Researcher: What surface does this nanobody cover on its target, a bacterial fibronectin type III domain-containing protein?

The target sequence is MTRLNLITLAAMANAPAPPKGVTIEGAVTPNTTLKWQAQSGAAAYRVWWRSTTAPQWQHSRWVAADAMPANQLTLSNIVIDDWFFGVSAVSADGYESPVVFPGDPGSF

The starting nanobody is QVQLVESGGALVQPGGSLRLSCAASGFTVRDNNMRWYRQAPGKEREWVAGMAKGDGRTSYEDSVKGRFTISRDDARNTVYLQMNSLKPEDTAVYYCNVSYGSDYWGQGTQVTVSS

Modeller: It covers two stretches of the target: E25 with the largely nonpolar loop from G26 to P30, and a short helix carrying the acidic D81 and D82. Numbering is sequential along each chain, without an antibody scheme. All structures and binding effects here are computed, and none is measured.

Researcher: What does A52Y/S59N do in the binder's CDR2?

Modeller: The candidate is predicted to bind more weakly. Binder A52 grazes target A27 and V28, and binder S59 rests against V28. The candidate has no reliable pose, so its contacts are unknown. Crowding by tyrosine is plausible, but either substitution could be responsible.

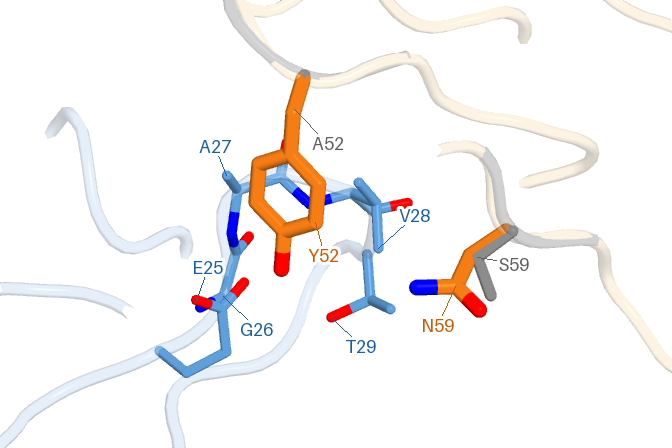
A52Y/S59N laid onto the earlier pose near target A27 and V28, with old side chains gray, new ones orange and target residues blue. In every panel, a dashed line is a polar contact in that particular model; the description keeps to bonds found in a majority of the models.

Researcher: And A52W/S99K, which spans CDR2 and CDR3?

Modeller: Computed binding goes down, and the placement is again uncertain. Binder S99 originally lies against target D81 and hydrogen-bonds to D82. Lysine might seem suited to those acids, but both new side chains are much larger than the old, and either may fit poorly.

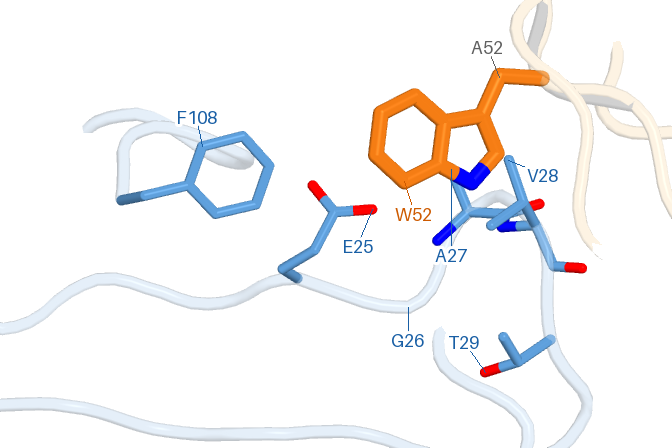
A52W laid onto the earlier pose near target A27 and V28.

Researcher: What about N33A in CDR1?

Modeller: It is predicted to be damaging. Binder N33 touches target A27 and D81 and hydrogen-bonds to D81, linking the two stretches. Alanine has no amide to make that bond, which probably matters, though no dependable pose emerges to confirm it.

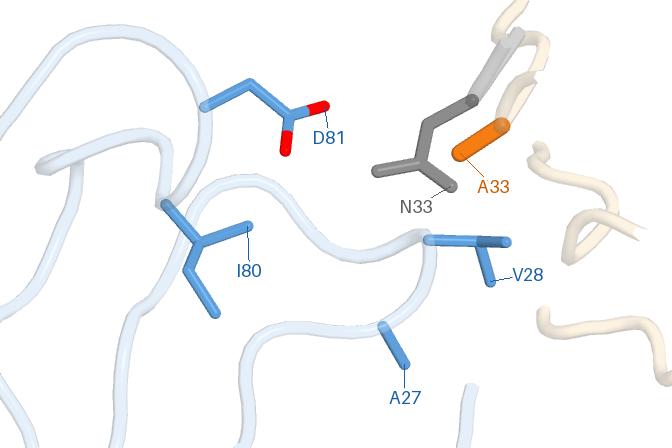
N33A beside target A27 and D81.

Researcher: How does Y100D in CDR3 fare?

Modeller: It is predicted to bind more tightly and becomes the working design. Binder Y100 has no steady target contact, and D100 only brushes target D81 and D82. The gains are next door: the binder's G101 backbone hydrogen-bonds to the D81 backbone and to D82, and its S102 backbone also bonds to D82, while S99 loses its contacts with both. An acid beside acids looks unpromising, so I infer that replacing tyrosine lets the loop present its backbone better.

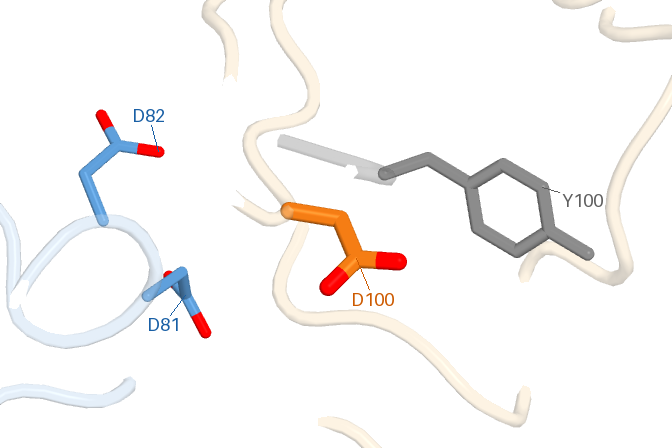
Y100D beside target D81 and D82.

Researcher: What happens with T58I in CDR2?

Modeller: Computed binding is about the same, so the working design keeps T58. Threonine and isoleucine both skim target V28, and the added hydrophobicity apparently finds little to cover.

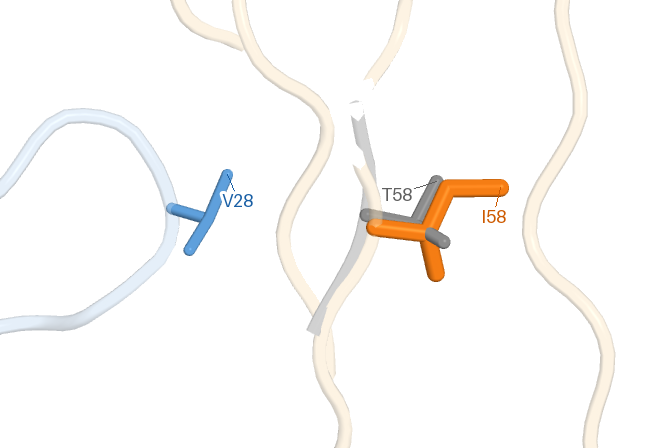
T58I near target V28.

Researcher: And R57Y/D103P, in CDR2 and CDR3?

Modeller: The pair is predicted to be advantageous, and both are carried forward. Binder R57 gives up a salt bridge with target E25 and a hydrogen bond to the F108 backbone, while Y57 leans on V28. Binder D103 sits close to the like-charged target D82, which the neutral P103 only grazes. Binder S99 and the D100 backbone gain hydrogen bonds to D82. Relief of repulsion is a reasonable explanation, though this candidate cannot separate the two substitutions.

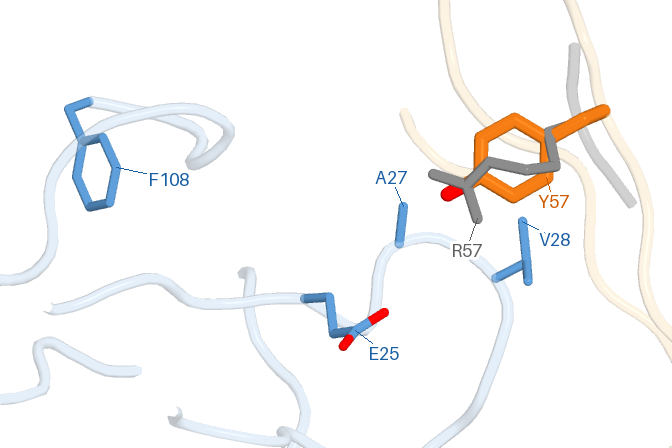
R57Y near target E25, V28 and F108.

Researcher: What does A52S/Y57R do in CDR2?

Modeller: Computed binding goes up, and this becomes the working design. Binder R57 recovers its salt bridge with target E25 in place of the tyrosine's contact with V28. Binder S52 touches target A27 and V28 as lightly as alanine does, and the framework residue W47 loses its packing and hydrogen bond with V28. The restored charge pair may explain the gain, but serine's share is unknown.

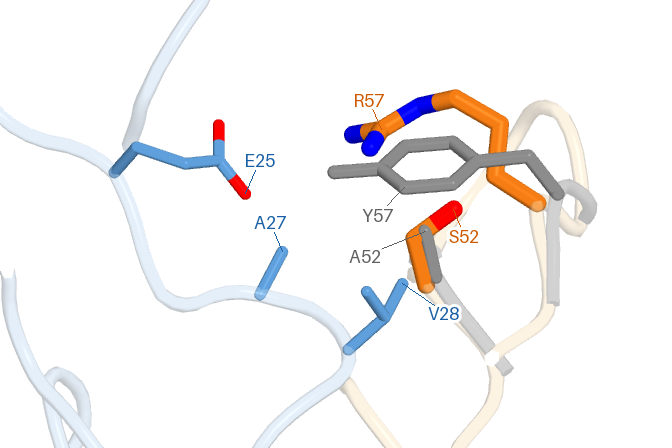
A52S/Y57R near target E25, A27 and V28.

Researcher: How about S102T in CDR3?

Modeller: It is predicted to be tolerated, with no real gain, so S102 stays. Either binder residue hydrogen-bonds to target D82 through its backbone, which an extra side-chain methyl need not disturb.

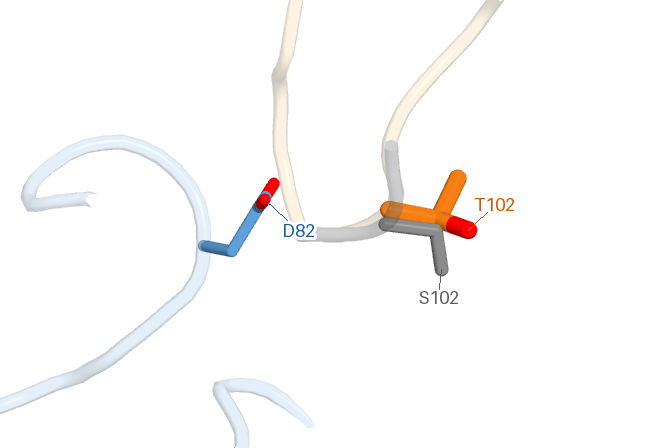
S102T beside target D82.

Researcher: What follows from S59G in CDR2?

Modeller: The candidate is predicted to bind more tightly, and G59 joins the working design. Glycine gives up most of the serine's contact with target V28, but binder W47 now settles against V28 and hydrogen-bonds to its backbone again. Removing a side chain seems to let the target loop nestle against the tryptophan.

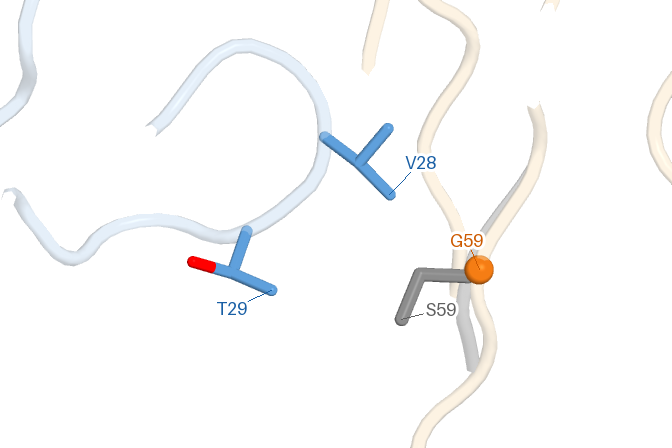
S59G near target V28 and T29.

Researcher: And S99Y in CDR3?

Modeller: Computed binding drops sharply. Binder S99 hydrogen-bonds to target D82, whereas tyrosine spreads across V79, D81 and D82. The binder's D100 and G101 backbones lose their bonds to D82, and G101 also loses its bond to D81. The ring probably displaces the loop, and the extra contact does not compensate.

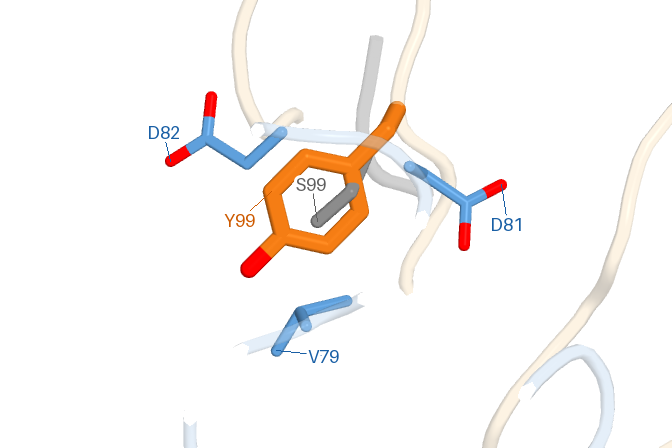
S99Y beside target V79, D81 and D82.

Researcher: What about N33H/T58I, in CDR1 and CDR2?

Modeller: Together they are predicted to bind more weakly. Binder H33 still lies against target A27 and D81 but lacks the hydrogen bond to D81, and I58 remains peripheral to target V28. Binder R35 and S99 gain contact with V28 and D81, respectively. Since T58I alone makes little difference on an earlier design, histidine is the likelier cause.

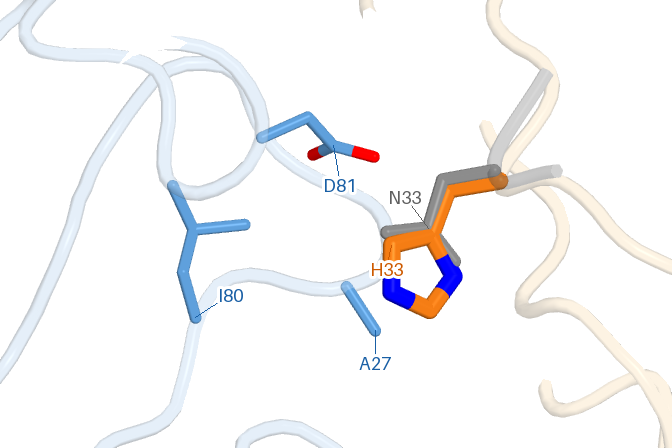
N33H beside target A27, I80 and D81.

Researcher: How does S99R in CDR3 fare?

Modeller: It is predicted to be severely damaging. Binder R99 replaces the serine's hydrogen bond with a salt bridge to target D82 and presses against V79 and D81. Yet the binder's D100 and S102 backbones lose their bonds to D82, and G101 its bond to D81. As with tyrosine, bulk appears to disrupt the loop, even with a complementary charge.

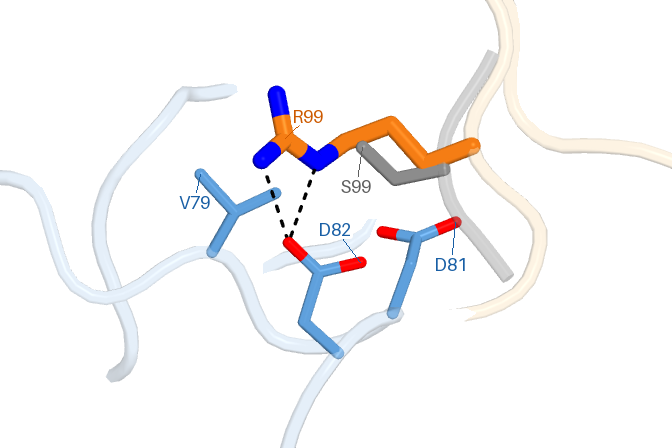
S99R beside target V79, D81 and D82.

Researcher: And N33F in CDR1?

Modeller: That candidate is predicted to bind much more weakly. Binder F33 keeps contact with target A27 and D81 and reaches I80, and binder S99 also meets D81. But phenylalanine cannot make the asparagine's hydrogen bond, and a nonpolar ring is probably a poor neighbor for the D81 carboxylate.

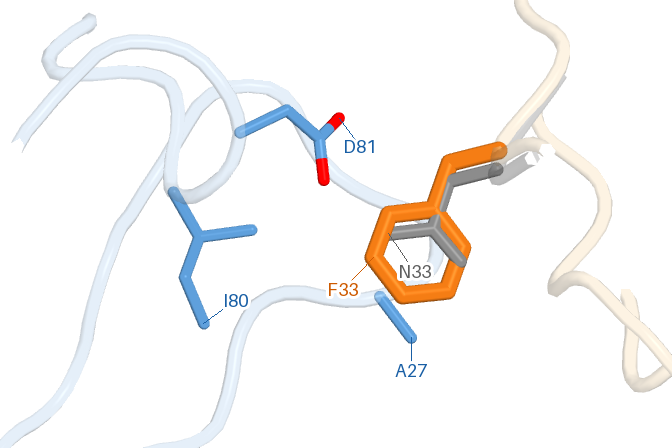
N33F beside target A27, I80 and D81.

Researcher: What does G59W/D100E do, across CDR2 and CDR3?

Modeller: Computed binding falls steeply. Binder W59 lies on target A27 and V28, where glycine makes little contact, and E100 only brushes D81 and D82, without the backbone bond D100 makes to D82. Binder N33 and R35 pick up contact with V28, and G101 bonds to target T52. However, N33 stops packing against A27 and D81, and R35 loses its bond to target G26. The interface seems to shift, and either substitution could drive that.

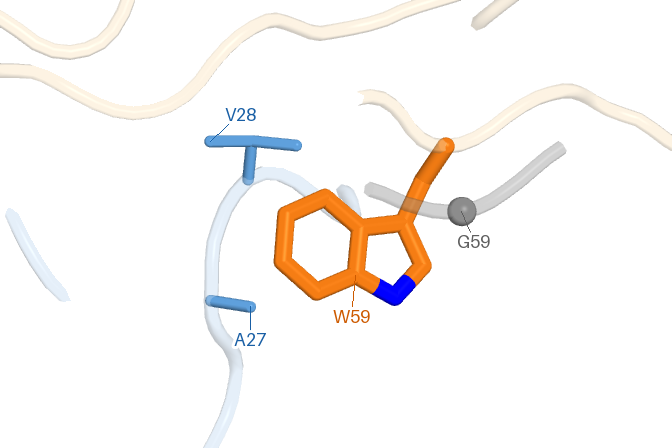
G59W beside target A27 and V28.

Researcher: How about P103F in CDR3?

Modeller: It is predicted to be damaging. Binder P103 skims target D82, while phenylalanine rests on V79. Binder K53 and S99 also gain contact with target F108 and D81, respectively. These contacts do not explain the decline, though proline's rigidity may help shape the loop.

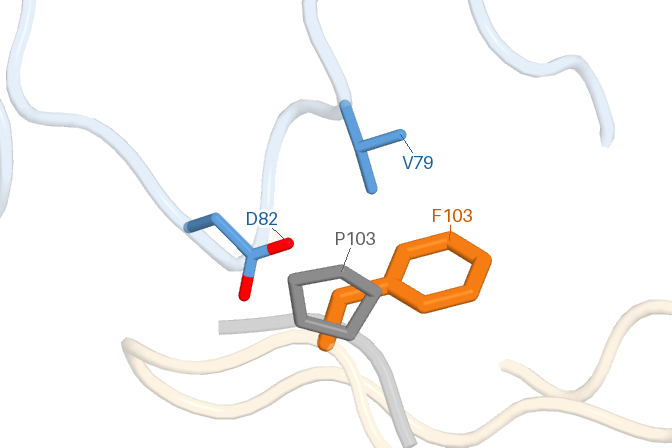
P103F near target V79 and D82.

Researcher: And D100S in the same loop?

Modeller: Computed binding is essentially unchanged, so D100 is retained. Binder S100 makes the same backbone hydrogen bond to target D82. This suggests that the earlier gain from Y100D owes more to replacing tyrosine than to adding a charge.

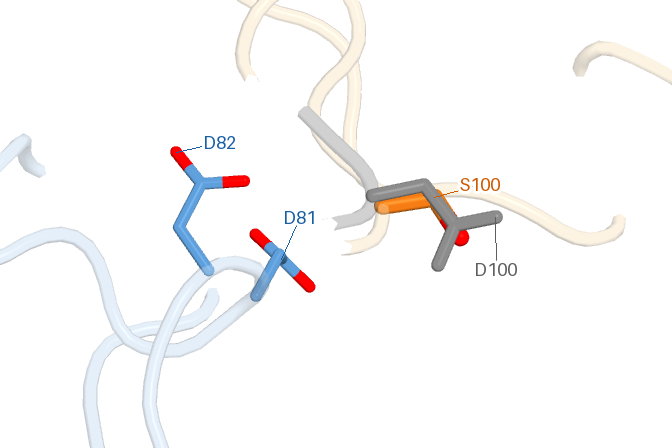
D100S beside target D81 and D82.

Researcher: What happens with G59T/G101L, in CDR2 and CDR3?

Modeller: The pair is predicted to bind far more weakly, and its position on the target is unresolved. In the working design, binder G59 grazes target V28, and G101 bonds through its backbone to D81 and D82. Side chains could obstruct either close approach or alter the backbone shape, and their effects cannot be separated.

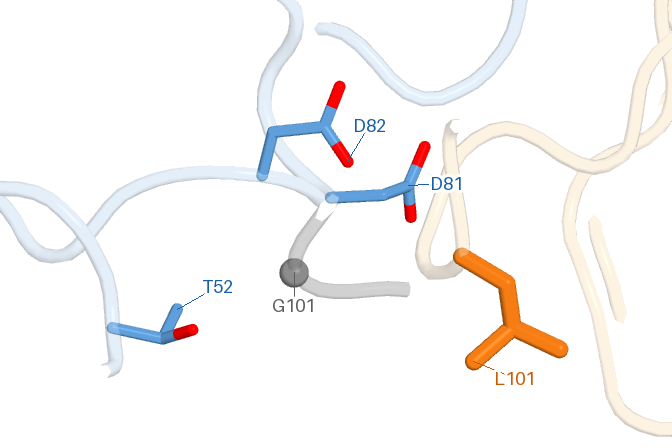
G101L laid onto the earlier pose near target T52, D81 and D82.

Researcher: And G50D/G59H in CDR2?

Modeller: Computed binding goes down a long way, with no trustworthy pose. Both binder glycines lightly touch target V28. An acid and a ring beside that nonpolar residue may crowd it or bury a charge, but neither can be singled out.

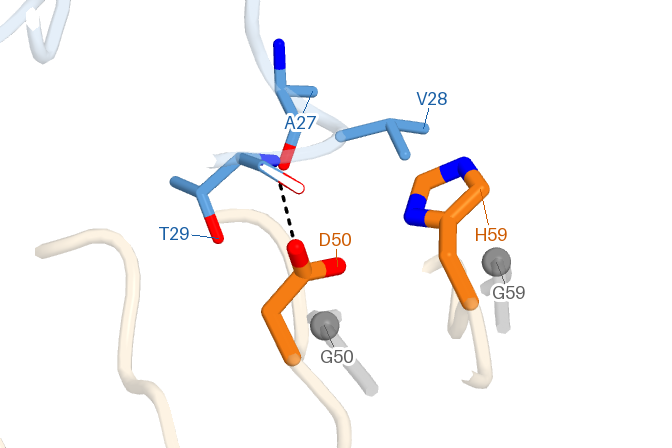
G50D/G59H near target A27, V28 and T29.

Researcher: What about N33S/D100N, in CDR1 and CDR3?

Modeller: The candidate is predicted to bind more weakly. Binder S33 hydrogen-bonds to the target's A27 backbone but loses the asparagine's packing and its bond to D81. Binder N100 preserves the backbone bond to target D82. That points toward serine being too short to reach D81, although neither substitution is seen alone.

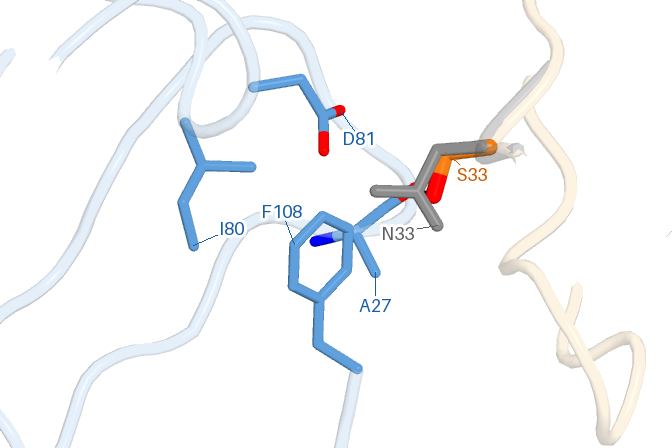
N33S near target A27 and D81.

Researcher: Which design comes out best overall?

Modeller: The working design carrying A52S/S59G/Y100D/D103P, with R57 restored. It is predicted to bind much more tightly than the start, and its modelled interface is confident.

Its sequence is QVQLVESGGALVQPGGSLRLSCAASGFTVRDNNMRWYRQAPGKEREWVAGMSKGDGRTGYEDSVKGRFTISRDDARNTVYLQMNSLKPEDTAVYYCNVSDGSPYWGQGTQVTVSS

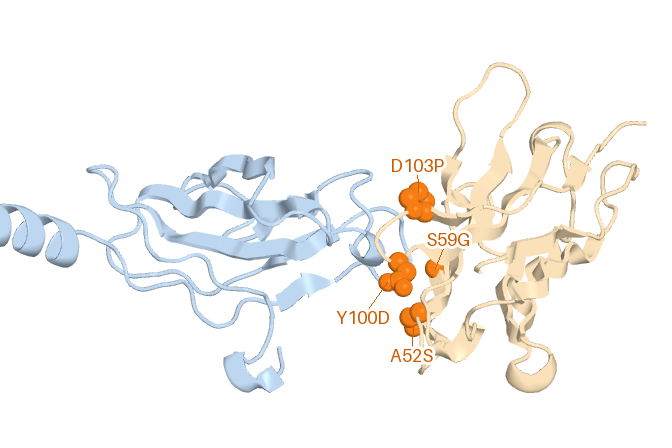
The final complex, with the target pale blue, the binder pale orange and side chains that differ from the start as orange spheres.

Researcher: So what does this target want from a binder?

Modeller: The predictions favor a close fit with well-placed hydrogen bonds. On the target's loop, binder W47 covers V28, T29 and P30, with glycine at binder position 59 apparently leaving it room. Binder R35 bonds to the target backbone from G26 to T29 and forms a salt bridge with D81, though neither it nor W47 is varied here. Binder R57 supplies a positive partner for target E25, and asparagine, which bonds to D81, is preferred at binder position 33.

At target D81 and D82, the predictions favor a small hydrogen-bonding serine at binder position 99, followed by backbone bonds from positions 100 to 102. Aspartate or serine suits 100, glycine serves at 101, serine or threonine suits 102, and proline fares better than phenylalanine at 103. They disfavor bulk at 99, even with a positive charge, and losing the amide at 33. More tentatively, because the evidence comes from paired substitutions, they argue against larger residues at binder positions 50, 52, 59 and 101, and an acid at 103. Extra contact is a poor trade when it costs the hydrogen bonds to target D81 and D82.